# Reshaping a nanobody against a *Rhizoctonia solani* inhibitor I9 domain protein

The target is an inhibitor I9 domain-containing protein from the fungus *Rhizoctonia solani*, possibly represented here by just one domain.

Target sequence: MQPACVSITKAEDKPIADSYLVKLKEGADVEGHLDWIQGQSRKYTGTLYKCKVEYRYENIRGYAAYLSGPALDELTKRDDVQAIYENCEVEPETTE

Starting nanobody: EVQLVESGGGLVQAGGSLRLSCVASGIKKHYYGLAWYRQPPGNERDWVATIILYHTFKADSVKGRFTVSRDNAKNTLYLQMNSLEPEDTATYYCWDQFRDIWGQGTLVTVSS

The predicted pose of the binder on its target:
């Protein structure tokens, strides 16, 4: 059975370039996935391609990362990824 | 400067519903990484739900019963709790994961 490529849910407004929220499947080896991402980061050192984990969300089996080009493409093909969302700016409330 | 204020707790019978609110005060650039936790009497805090940007995530124990939403204009996070069970009795806290700031909590008591 071929794993399905994960489509990226686009931000409706104000996307942050190359910034994504990645959610892993229930039962996924989160530490192994993060080790894999770190290996990808080293693979693209010195290139223009981004692969850098910025923040880990403990309770959702997810993380925020900058990802571009082949790093993003390879991520969409992993069978332990549940969803990928573009990060975006959220409008702040003004005090007045 | 930033404060989180929960409200909407109270006494409700099993099977009932409550809607909790978490109002963030102060100037904010964004609302990513807000969460609901609950602390049952005599127990540790348990994760209930998280909202990141416009995406929500919930603990298995509350899936299908609780819904998280956000009103950016009011700087408010909501937790709609339906089909409440006595096991849902707890103090419910709002948490800003980015700044590591907790609200004071709002007590929910579900009677059998």
């Amino acid at each position: 059975m071929q794993p399905a490529c994960v489509s990226i849910t686009k931000a409706e407004d104000k996307p942050i370039a190359d910034s994504y929220l990645v959610k892993l499947k229930e039962g996924a080896d989160v530490e192994g996935h993060l080790d894999w991402i770190q290996g990808q980061s080293r693979k693209y050192t010195g290139t223009l391609y981004k692969c850098k984990v910025e923040y880990r969300y403990e309770n959702i089996r997810g993380y925020a990362a900058y990802l571009s080009g082949p790093a993003l493409d390879e991520l969409t093909k992993r069978d332990d990824v549940q969803a990928i969302y573009e990060n975006c700016e959220v409008e702040p409330e003004t005090t007045e | 400067e930033v404060q989180l204020v929960e409200s909407g707790g109270g006494l409700v019978q099993a099977g009932g519903s409550l809607r909790l609110s978490c109002v963030a005060s102060g100037i904010k650039k964004h609302y990513y990484g807000l969460a609901w936790y609950r602390q049952p009497p005599g127990n540790e805090r348990d994760w209930v739900a998280t909202i990141i940007l416009y995406h929500t995530f919930k603990a298995d124990s509350v899936k299908g019963r609780f819904t998280v939403s956000r009103d950016n204009a009011k700087n408010t996070l909501y937790l709609q709790m339906n089909s409440l069970e006595p096991e849902d009795t707890a103090t419910y806290y709002c948490w800003d994961q980015f700044r590591d700031i907790w609200g004071q909590g709002t007590l929910v008591t579900v009677s059998s």

Numbering runs sequentially along each chain, without an antibody scheme. All structures and binding changes here are computed, not measured in a laboratory.

The site combines the target's strand residues Leu21, Lys23, Tyr55, Tyr57 and Tyr85, helical Asn59 and Ile60, and a loop from Asn87 to Pro92. The nanobody meets it with its binding loops (CDRs), mainly CDR2, and with framework residues Tyr37 and Trp47. Each variant is made from the working design, the best so far, and compared with it.

## Tyr54Arg + Phe57Leu

In CDR2, Tyr54 rests against target Cys88, and Phe57 against target Leu21, Lys23, Ile60 and Tyr85. Carrying both replacements, the binder is predicted to be impaired in binding. No reliable pose emerges, but losing two aromatic rings plausibly costs nonpolar contact.

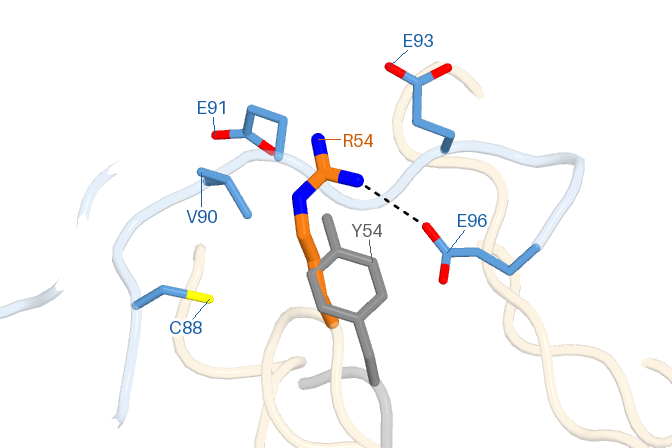
Tyr54Arg near target Cys88, Val90 and Glu91, with the old side chain gray, the new one orange and target residues blue. Only one of the repeated predictions is pictured each time, with dashes for its possible hydrogen bonds; some don't hold up in repeat predictions, and the text doesn't count them.

## Ile52Arg + Leu53Phe + Phe57Tyr

Beside Phe57 in CDR2, Ile52 contacts target Leu21 and Tyr57, and Leu53 contacts target Asn87 and Val90. The binder with these replacements is expected to underperform the working design. Its placement is uncertain, though arginine's charge seems ill suited to the nonpolar surroundings of Ile52.

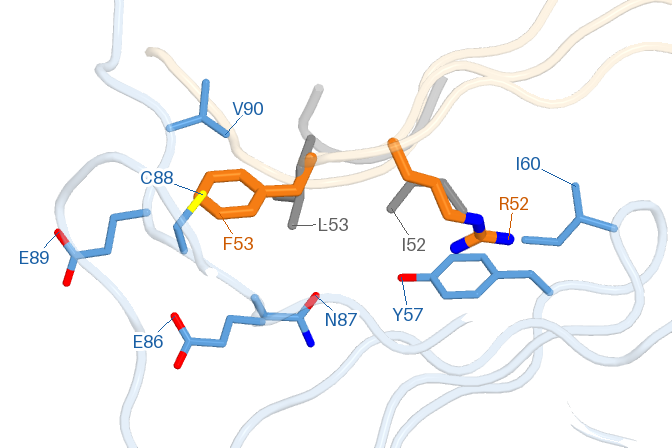
Leu53Phe and Ile52Arg, laid onto the earlier pose, near target Tyr57, Asn87 and Val90.

## Thr50Val + Ile52Met

CDR2's Thr50 touches target Ile60, close to where Ile52 meets target Leu21 and Tyr57. If we introduce this pair, we see looser predicted binding. Both changes look mild, and without a dependable pose the loss stays unexplained.

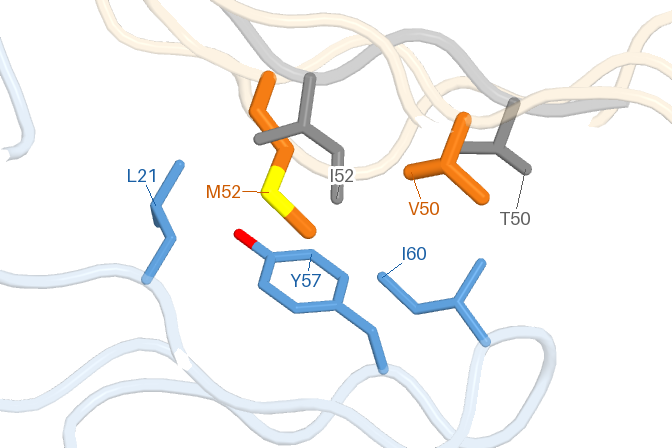
Ile52Met and Thr50Val with target Leu21, Tyr57 and Ile60.

## Tyr32Pro + Phe57Leu

Tyr32, in CDR1, has no consistent target contact, whereas Phe57 lies against target Ile60 and its neighbors. The double replacement compromises predicted affinity, and the binder cannot be placed with confidence. Phe57Leu has now accompanied two losses, though proline could also distort CDR1.

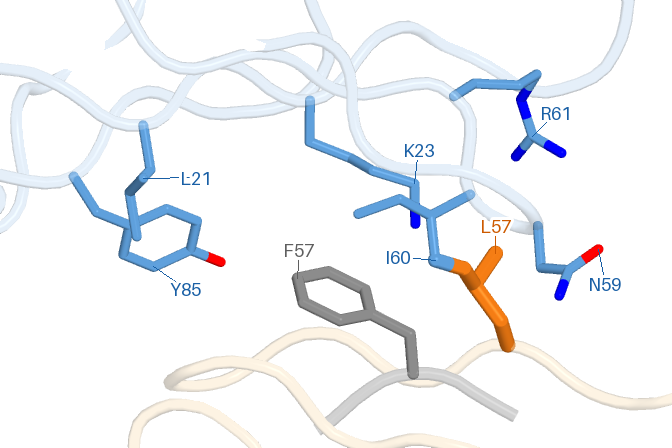
Phe57Leu among target Leu21, Lys23, Ile60 and Tyr85.

## Lys28Thr + His55Tyr

CDR1's Lys28 grazes target Pro92 and Glu93, while CDR2's His55 sits against target Leu21 and Tyr85. Carrying these replacements, the binder shows improved predicted binding and becomes the working design.

The new tyrosine keeps histidine's contacts and adds a hydrogen bond to the backbone of target Glu86, probably thanks to its longer reach. Thr28 stays peripheral, so the tyrosine is the likelier contributor, although it is not tested alone. Binder Phe57 loses touch with target Leu21.

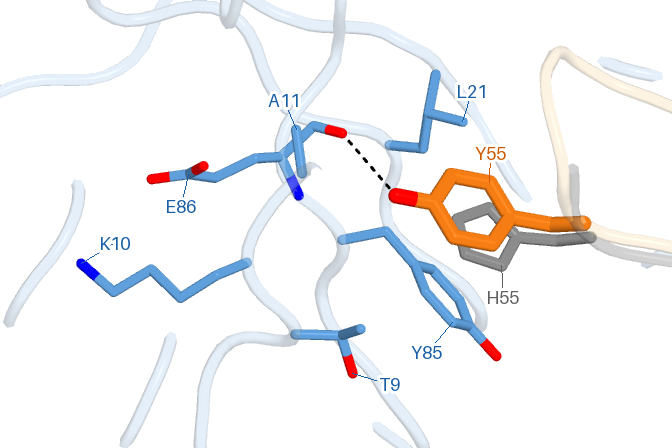
His55Tyr beside target Leu21, Tyr85 and Glu86.

## Tyr31Asn + Leu53Ala

CDR1's Tyr31 brushes target Tyr57 and Asn87, and Leu53 now leans on target Leu21, Asn87, Cys88 and Val90. The binder with these smaller side chains is predicted to outbind the working design, and both are kept.

Asn31 and Ala53 make only light contact, but binder Tyr32 now reaches target Glu54 and hydrogen-bonds to target Tyr57 through its own backbone. Removing bulk may let the loops settle differently.

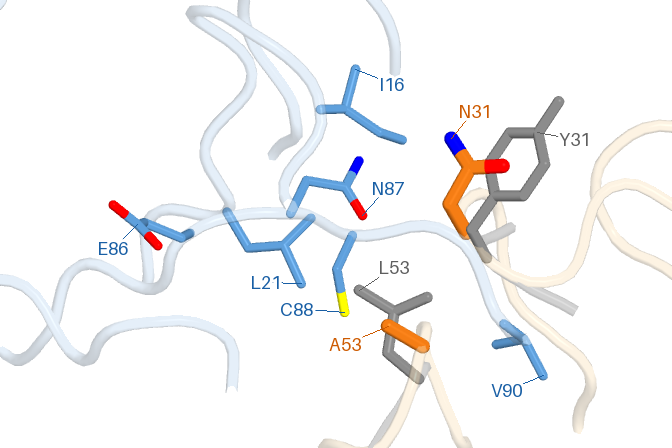
Leu53Ala and Tyr31Asn near target Asn87, Cys88 and Val90.

## Asn31Leu + Gly33Ala + Gln97Glu

In CDR1, Asn31 skims target Ile16, Tyr57, Asn87 and Cys88, and Gly33 skims target Tyr57. CDR3's Gln97 lies against target Tyr55 and Tyr57, hydrogen-bonding to Tyr55 and the Arg56 backbone. If we introduce all three replacements, modelled binding tightens, and they are carried forward.

Leu31 and Ala33 hardly engage the target, and Glu97 keeps a hydrogen bond to target Tyr55. Binder Tyr32 leaves target Glu54 to bond with Asn87 and rest on Val90, while binder Phe98 gains target Tyr57. The benefit may come from this rearrangement.

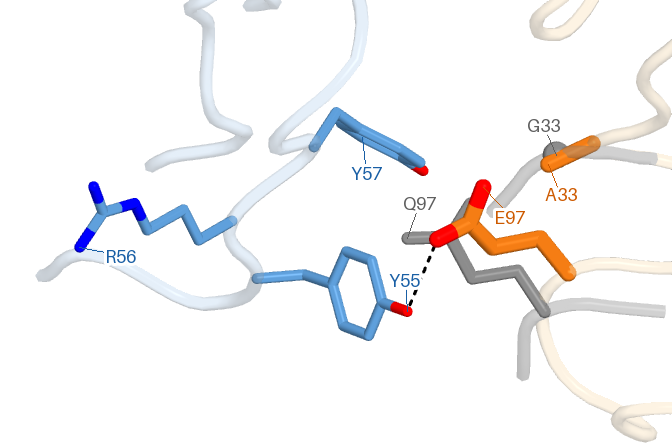
Gln97Glu and Gly33Ala with target Tyr55, Arg56 and Tyr57.

## Tyr32Leu + Ile52Pro

Tyr32 now holds target Asn87 and Val90, and Ile52 still meets target Leu21 and Tyr57. This pair severely compromises predicted affinity, leaving no trustworthy pose. Proline may bend the CDR2 backbone, and leucine cannot supply tyrosine's hydrogen bond.

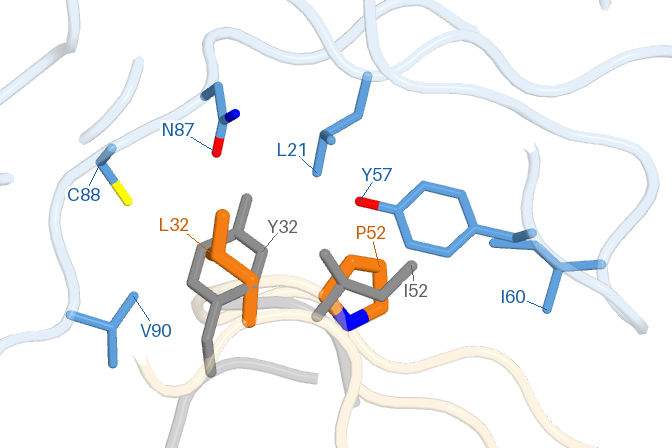
Tyr32Leu and Ile52Pro near target Leu21, Tyr57, Asn87 and Val90.

## Leu31Ile + Ala33Gln + Thr50Ile

Leu31 and Ala33 lightly touch target Val90 and Tyr57, respectively, and Thr50 contacts target Ile60. Carrying these replacements, the binder is essentially unchanged in predicted binding, so they are not adopted. Ile31 and Gln33 remain marginal. Ile50 meets target Tyr57 instead, perhaps offsetting contacts lost by binder Tyr32 and Glu97.

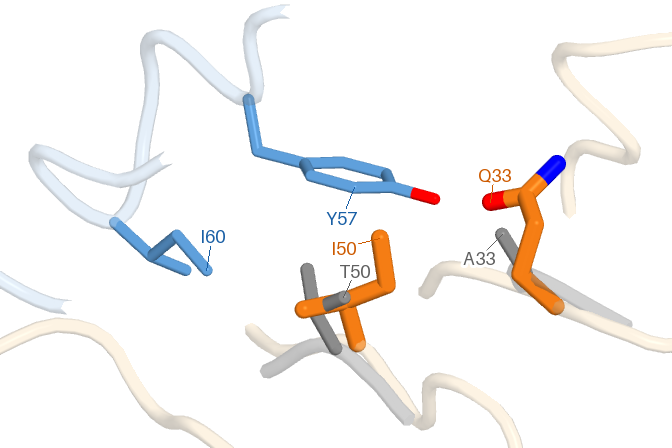
Thr50Ile and Ala33Gln beside target Tyr57 and Ile60.

## His30Ile + Ala53Arg

CDR1's His30 lies against target Val90 and Glu91, while Ala53 just reaches target Cys88 and Val90. The binder with this pair is predicted to fall far short of the working design.

Ile30 contacts target Val90 and Pro92, and Arg53 hydrogen-bonds to target Asn87 and the Cys88 backbone. However, binder Tyr32 and Glu97 lose their bonds to target Asn87 and Tyr55. The bulky arginine may displace more than it adds.

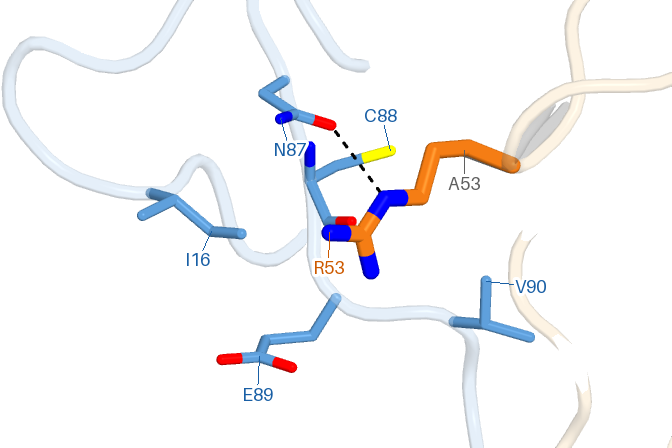
Ala53Arg against target Asn87, Cys88 and Val90.

## Ile52Val + Phe98Leu

Ile52 contacts target Leu21 and Tyr57, and CDR3's Phe98 spans target Tyr55 and Tyr57. If we introduce these smaller residues, computed binding holds about steady, and the working design stays. Val52 keeps both contacts, probably because it shares isoleucine's branched shape. Leu98 retains only target Tyr55, while binder Glu97 trades its bond there for the target's Glu58 backbone.

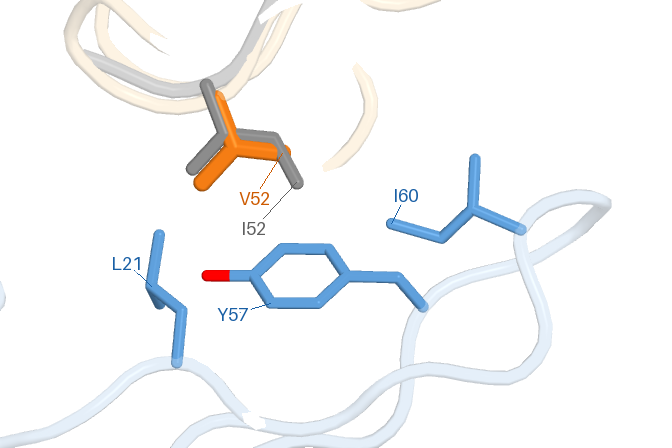
Ile52Val with target Leu21, Tyr57 and Ile60.

## His30Tyr + Phe57Tyr

His30 rests on target Val90 and Glu91, and Phe57 on target Lys23, Ile60 and Tyr85. The two replacements sharply reduce predicted affinity.

Tyr30 moves to target Ile16, binder Tyr32 releases target Asn87 and Val90, and the tyrosine at binder position 57 loses target Tyr85. Either a displaced CDR1 or a poorly accommodated hydroxyl could be responsible.

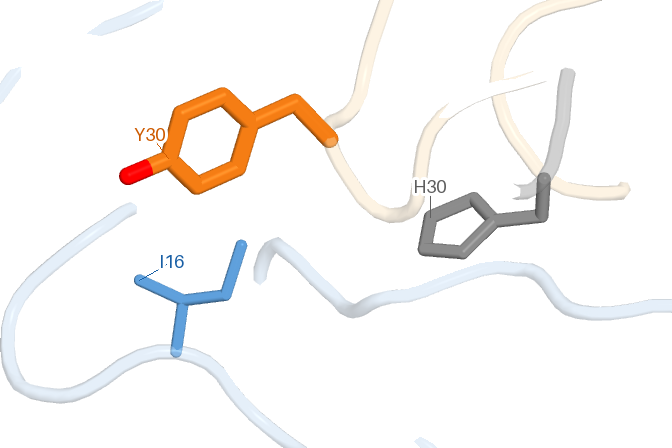
His30Tyr near target Ile16, with the old binder laid onto the new pose.

## Tyr32Asp + Phe98Tyr

Tyr32 engages target Asn87 and Val90, and Phe98 covers target Tyr55 and Tyr57. Carrying both replacements, the binder is about unchanged in modelled binding, and neither is kept.

Asp32 gives up the hydrogen bond and only grazes target Val90. Tyr98 keeps its ring contacts and adds a bond to target Tyr57, possibly compensating. The bond from position 32 thus appears dispensable here.

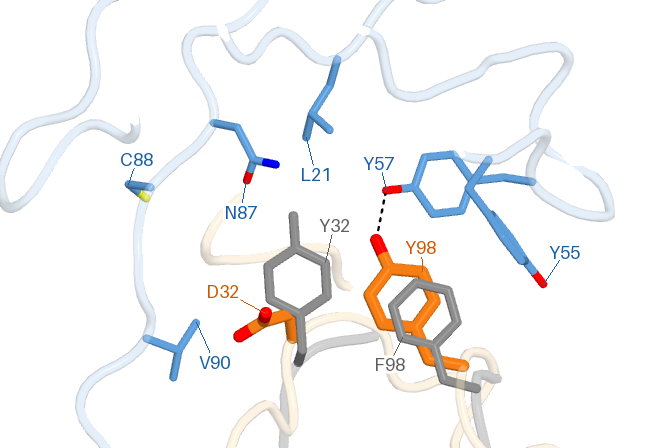
Tyr32Asp and Phe98Tyr with target Tyr55, Tyr57, Asn87 and Val90.

## Thr50Val + Phe57Asp

Both old residues touch target Ile60, and Phe57 also meets target Lys23 and Tyr85. The binder with this pair is expected to underperform the working design by a wide margin.

The pose shifts, both new side chains make only slight contact, and binder Tyr55 moves toward target Lys23 and Ile60. Even with a lysine nearby, a small carboxylate seems a poor substitute for the ring.

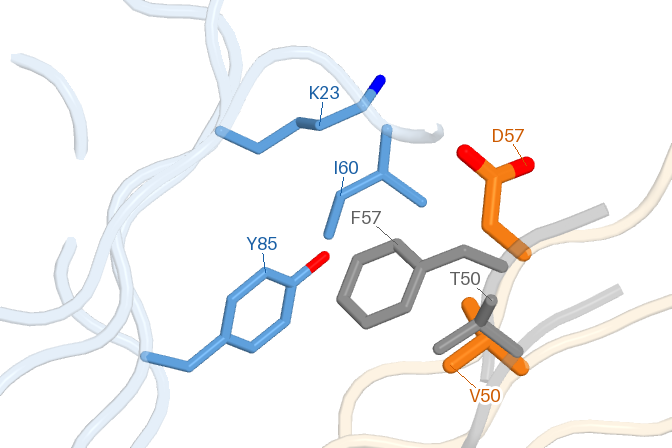
Phe57Asp and Thr50Val near target Lys23, Ile60 and Tyr85.

## Ala53Ser + Phe57Ser

Ala53 skims target Cys88 and Val90, while Phe57 lies among target Lys23, Ile60 and Tyr85. If we introduce both serines, predicted binding is much looser, with no convincing pose. Removing the ring is the larger chemical change and the likelier cause.

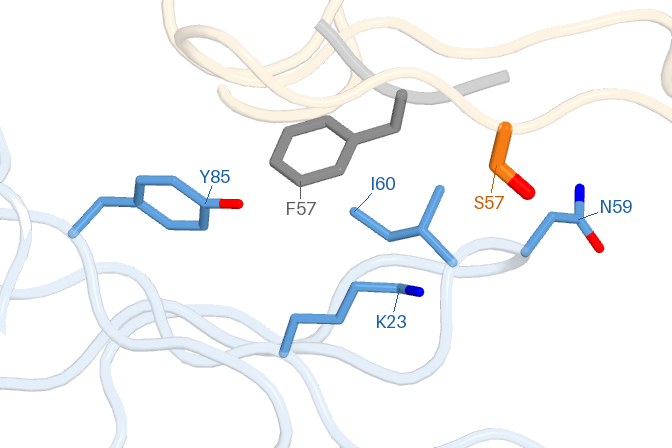
Phe57Ser near target Lys23, Ile60 and Tyr85.

## Glu97Gln + Phe98Tyr

Both CDR3 residues contact target Tyr55 and Tyr57, with Glu97 hydrogen-bonding to the former. The replacements largely spare predicted affinity, leaving the working design in place. Gln97 bonds to target Tyr55 through its own backbone, and Tyr98 again bonds to target Tyr57. A negative charge at 97 therefore seems optional.

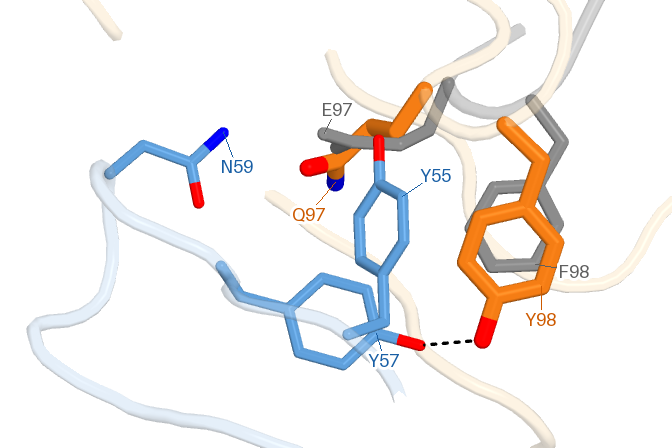
Glu97Gln and Phe98Tyr beside target Tyr55 and Tyr57.

## His30Arg + Tyr32Phe + Tyr55Trp

His30 and Tyr32 hold the target loop around Val90, while binder Tyr55 contacts target Leu21, Tyr85 and the Glu86 backbone. Carrying these replacements, the binder is greatly impaired in predicted binding.

Arg30 forms a salt bridge with target Glu89, and Trp55 keeps the tyrosine's contacts while reaching target Thr9, Lys10 and Ala11. Yet Phe32 disengages, and binder Phe98 loses target Tyr57. The larger residues may unseat the binder, though the contacts alone do not explain so large a loss.

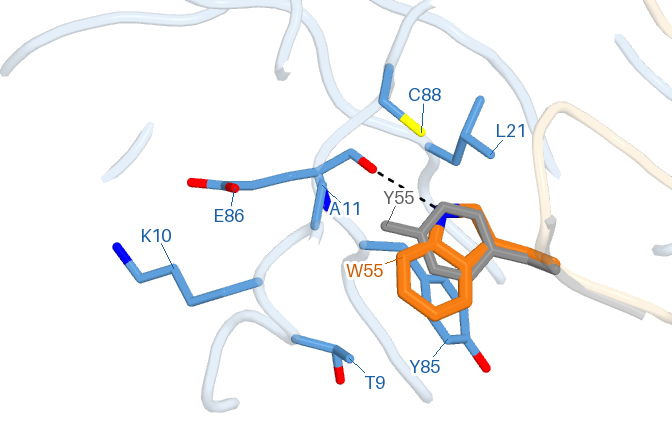
Tyr55Trp among target Thr9, Lys10, Ala11, Leu21, Tyr85 and Glu86.

## Tyr54Lys + Tyr55Ser

Binder Tyr54 covers target Cys88 and Val90, and binder Tyr55 joins target Leu21, Tyr85 and Glu86. The binder with this pair is predicted to trail the working design badly, and its position is unresolved. Two rings are lost, and serine is probably too short to reach the target's Glu86 backbone.

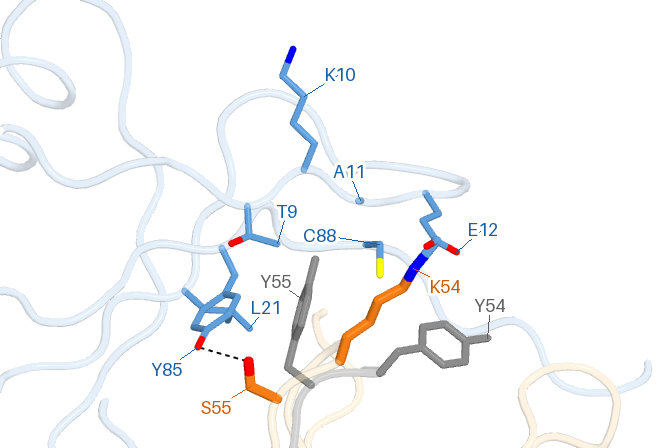
Tyr55Ser and Tyr54Lys near target Leu21, Tyr85 and Cys88.

## Ile52Met + Phe98Val

Ile52 and Phe98 both touch target Tyr57, along with target Leu21 and Tyr55, respectively. If we introduce this pair, we see far looser predicted binding.

Met52 extends to target Ile60, Val98 retains only target Tyr55, and binder Tyr32 and Glu97 lose their bonds to target Asn87 and Tyr55. Since Ile52Val + Phe98Leu is tolerated, either methionine's long, unbranched shape or valine's short reach at 98 may matter.

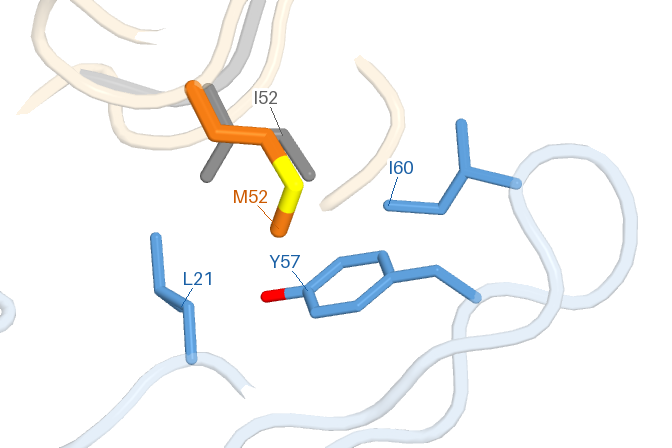
Ile52Met with target Leu21, Tyr57 and Ile60.

## The resulting design

The best design carries Lys28Thr + Tyr31Leu + Gly33Ala + Leu53Ala + His55Tyr + Gln97Glu. It is predicted to bind far better than the starting nanobody, with moderate confidence in the modelled interface.

Final sequence: EVQLVESGGGLVQAGGSLRLSCVASGITKHLYALAWYRQPPGNERDWVATIIAYYTFKADSVKGRFTVSRDNAKNTLYLQMNSLEPEDTATYYCWDEFRDIWGQGTLVTVSS

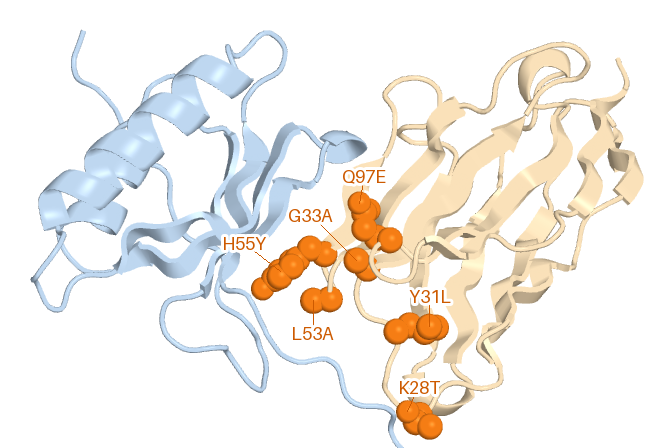
The final complex, with the target pale blue, the binder pale orange and side chains that differ from the start as orange spheres.

## What this target wants from a binder

Replacements always come in groups, so preferences at single positions are inferences. In CDR2, the predictions favor three aromatic residues: Tyr54 against target Cys88 and Val90, Tyr55 against target Leu21 and Tyr85 with a bond to the Glu86 backbone, and Phe57 against target Lys23, Ile60 and Tyr85. They also favor compact, branched isoleucine or valine at binder position 52, and alanine at 53.

In CDR3, they favor glutamate or glutamine at 97 and an aromatic residue or leucine at 98, facing target Tyr55 and Tyr57. In CDR1, they favor keeping His30 near target Val90, while positions 31 and 33 allow some variety. Binder Tyr32 usually bonds to target Asn87 in the later designs that hold up, though aspartate is tolerated alongside Tyr98. Framework Tyr37 and Trp47, never varied, complete the interface at target Asn59 and Ile60.

The predictions argue against replacing binder Phe57 or His30, placing proline at 32 or 52, and putting arginine or lysine at 52 through 54. Above all, they favor preserving the fit of all three loops over adding an attractive contact that dislodges others.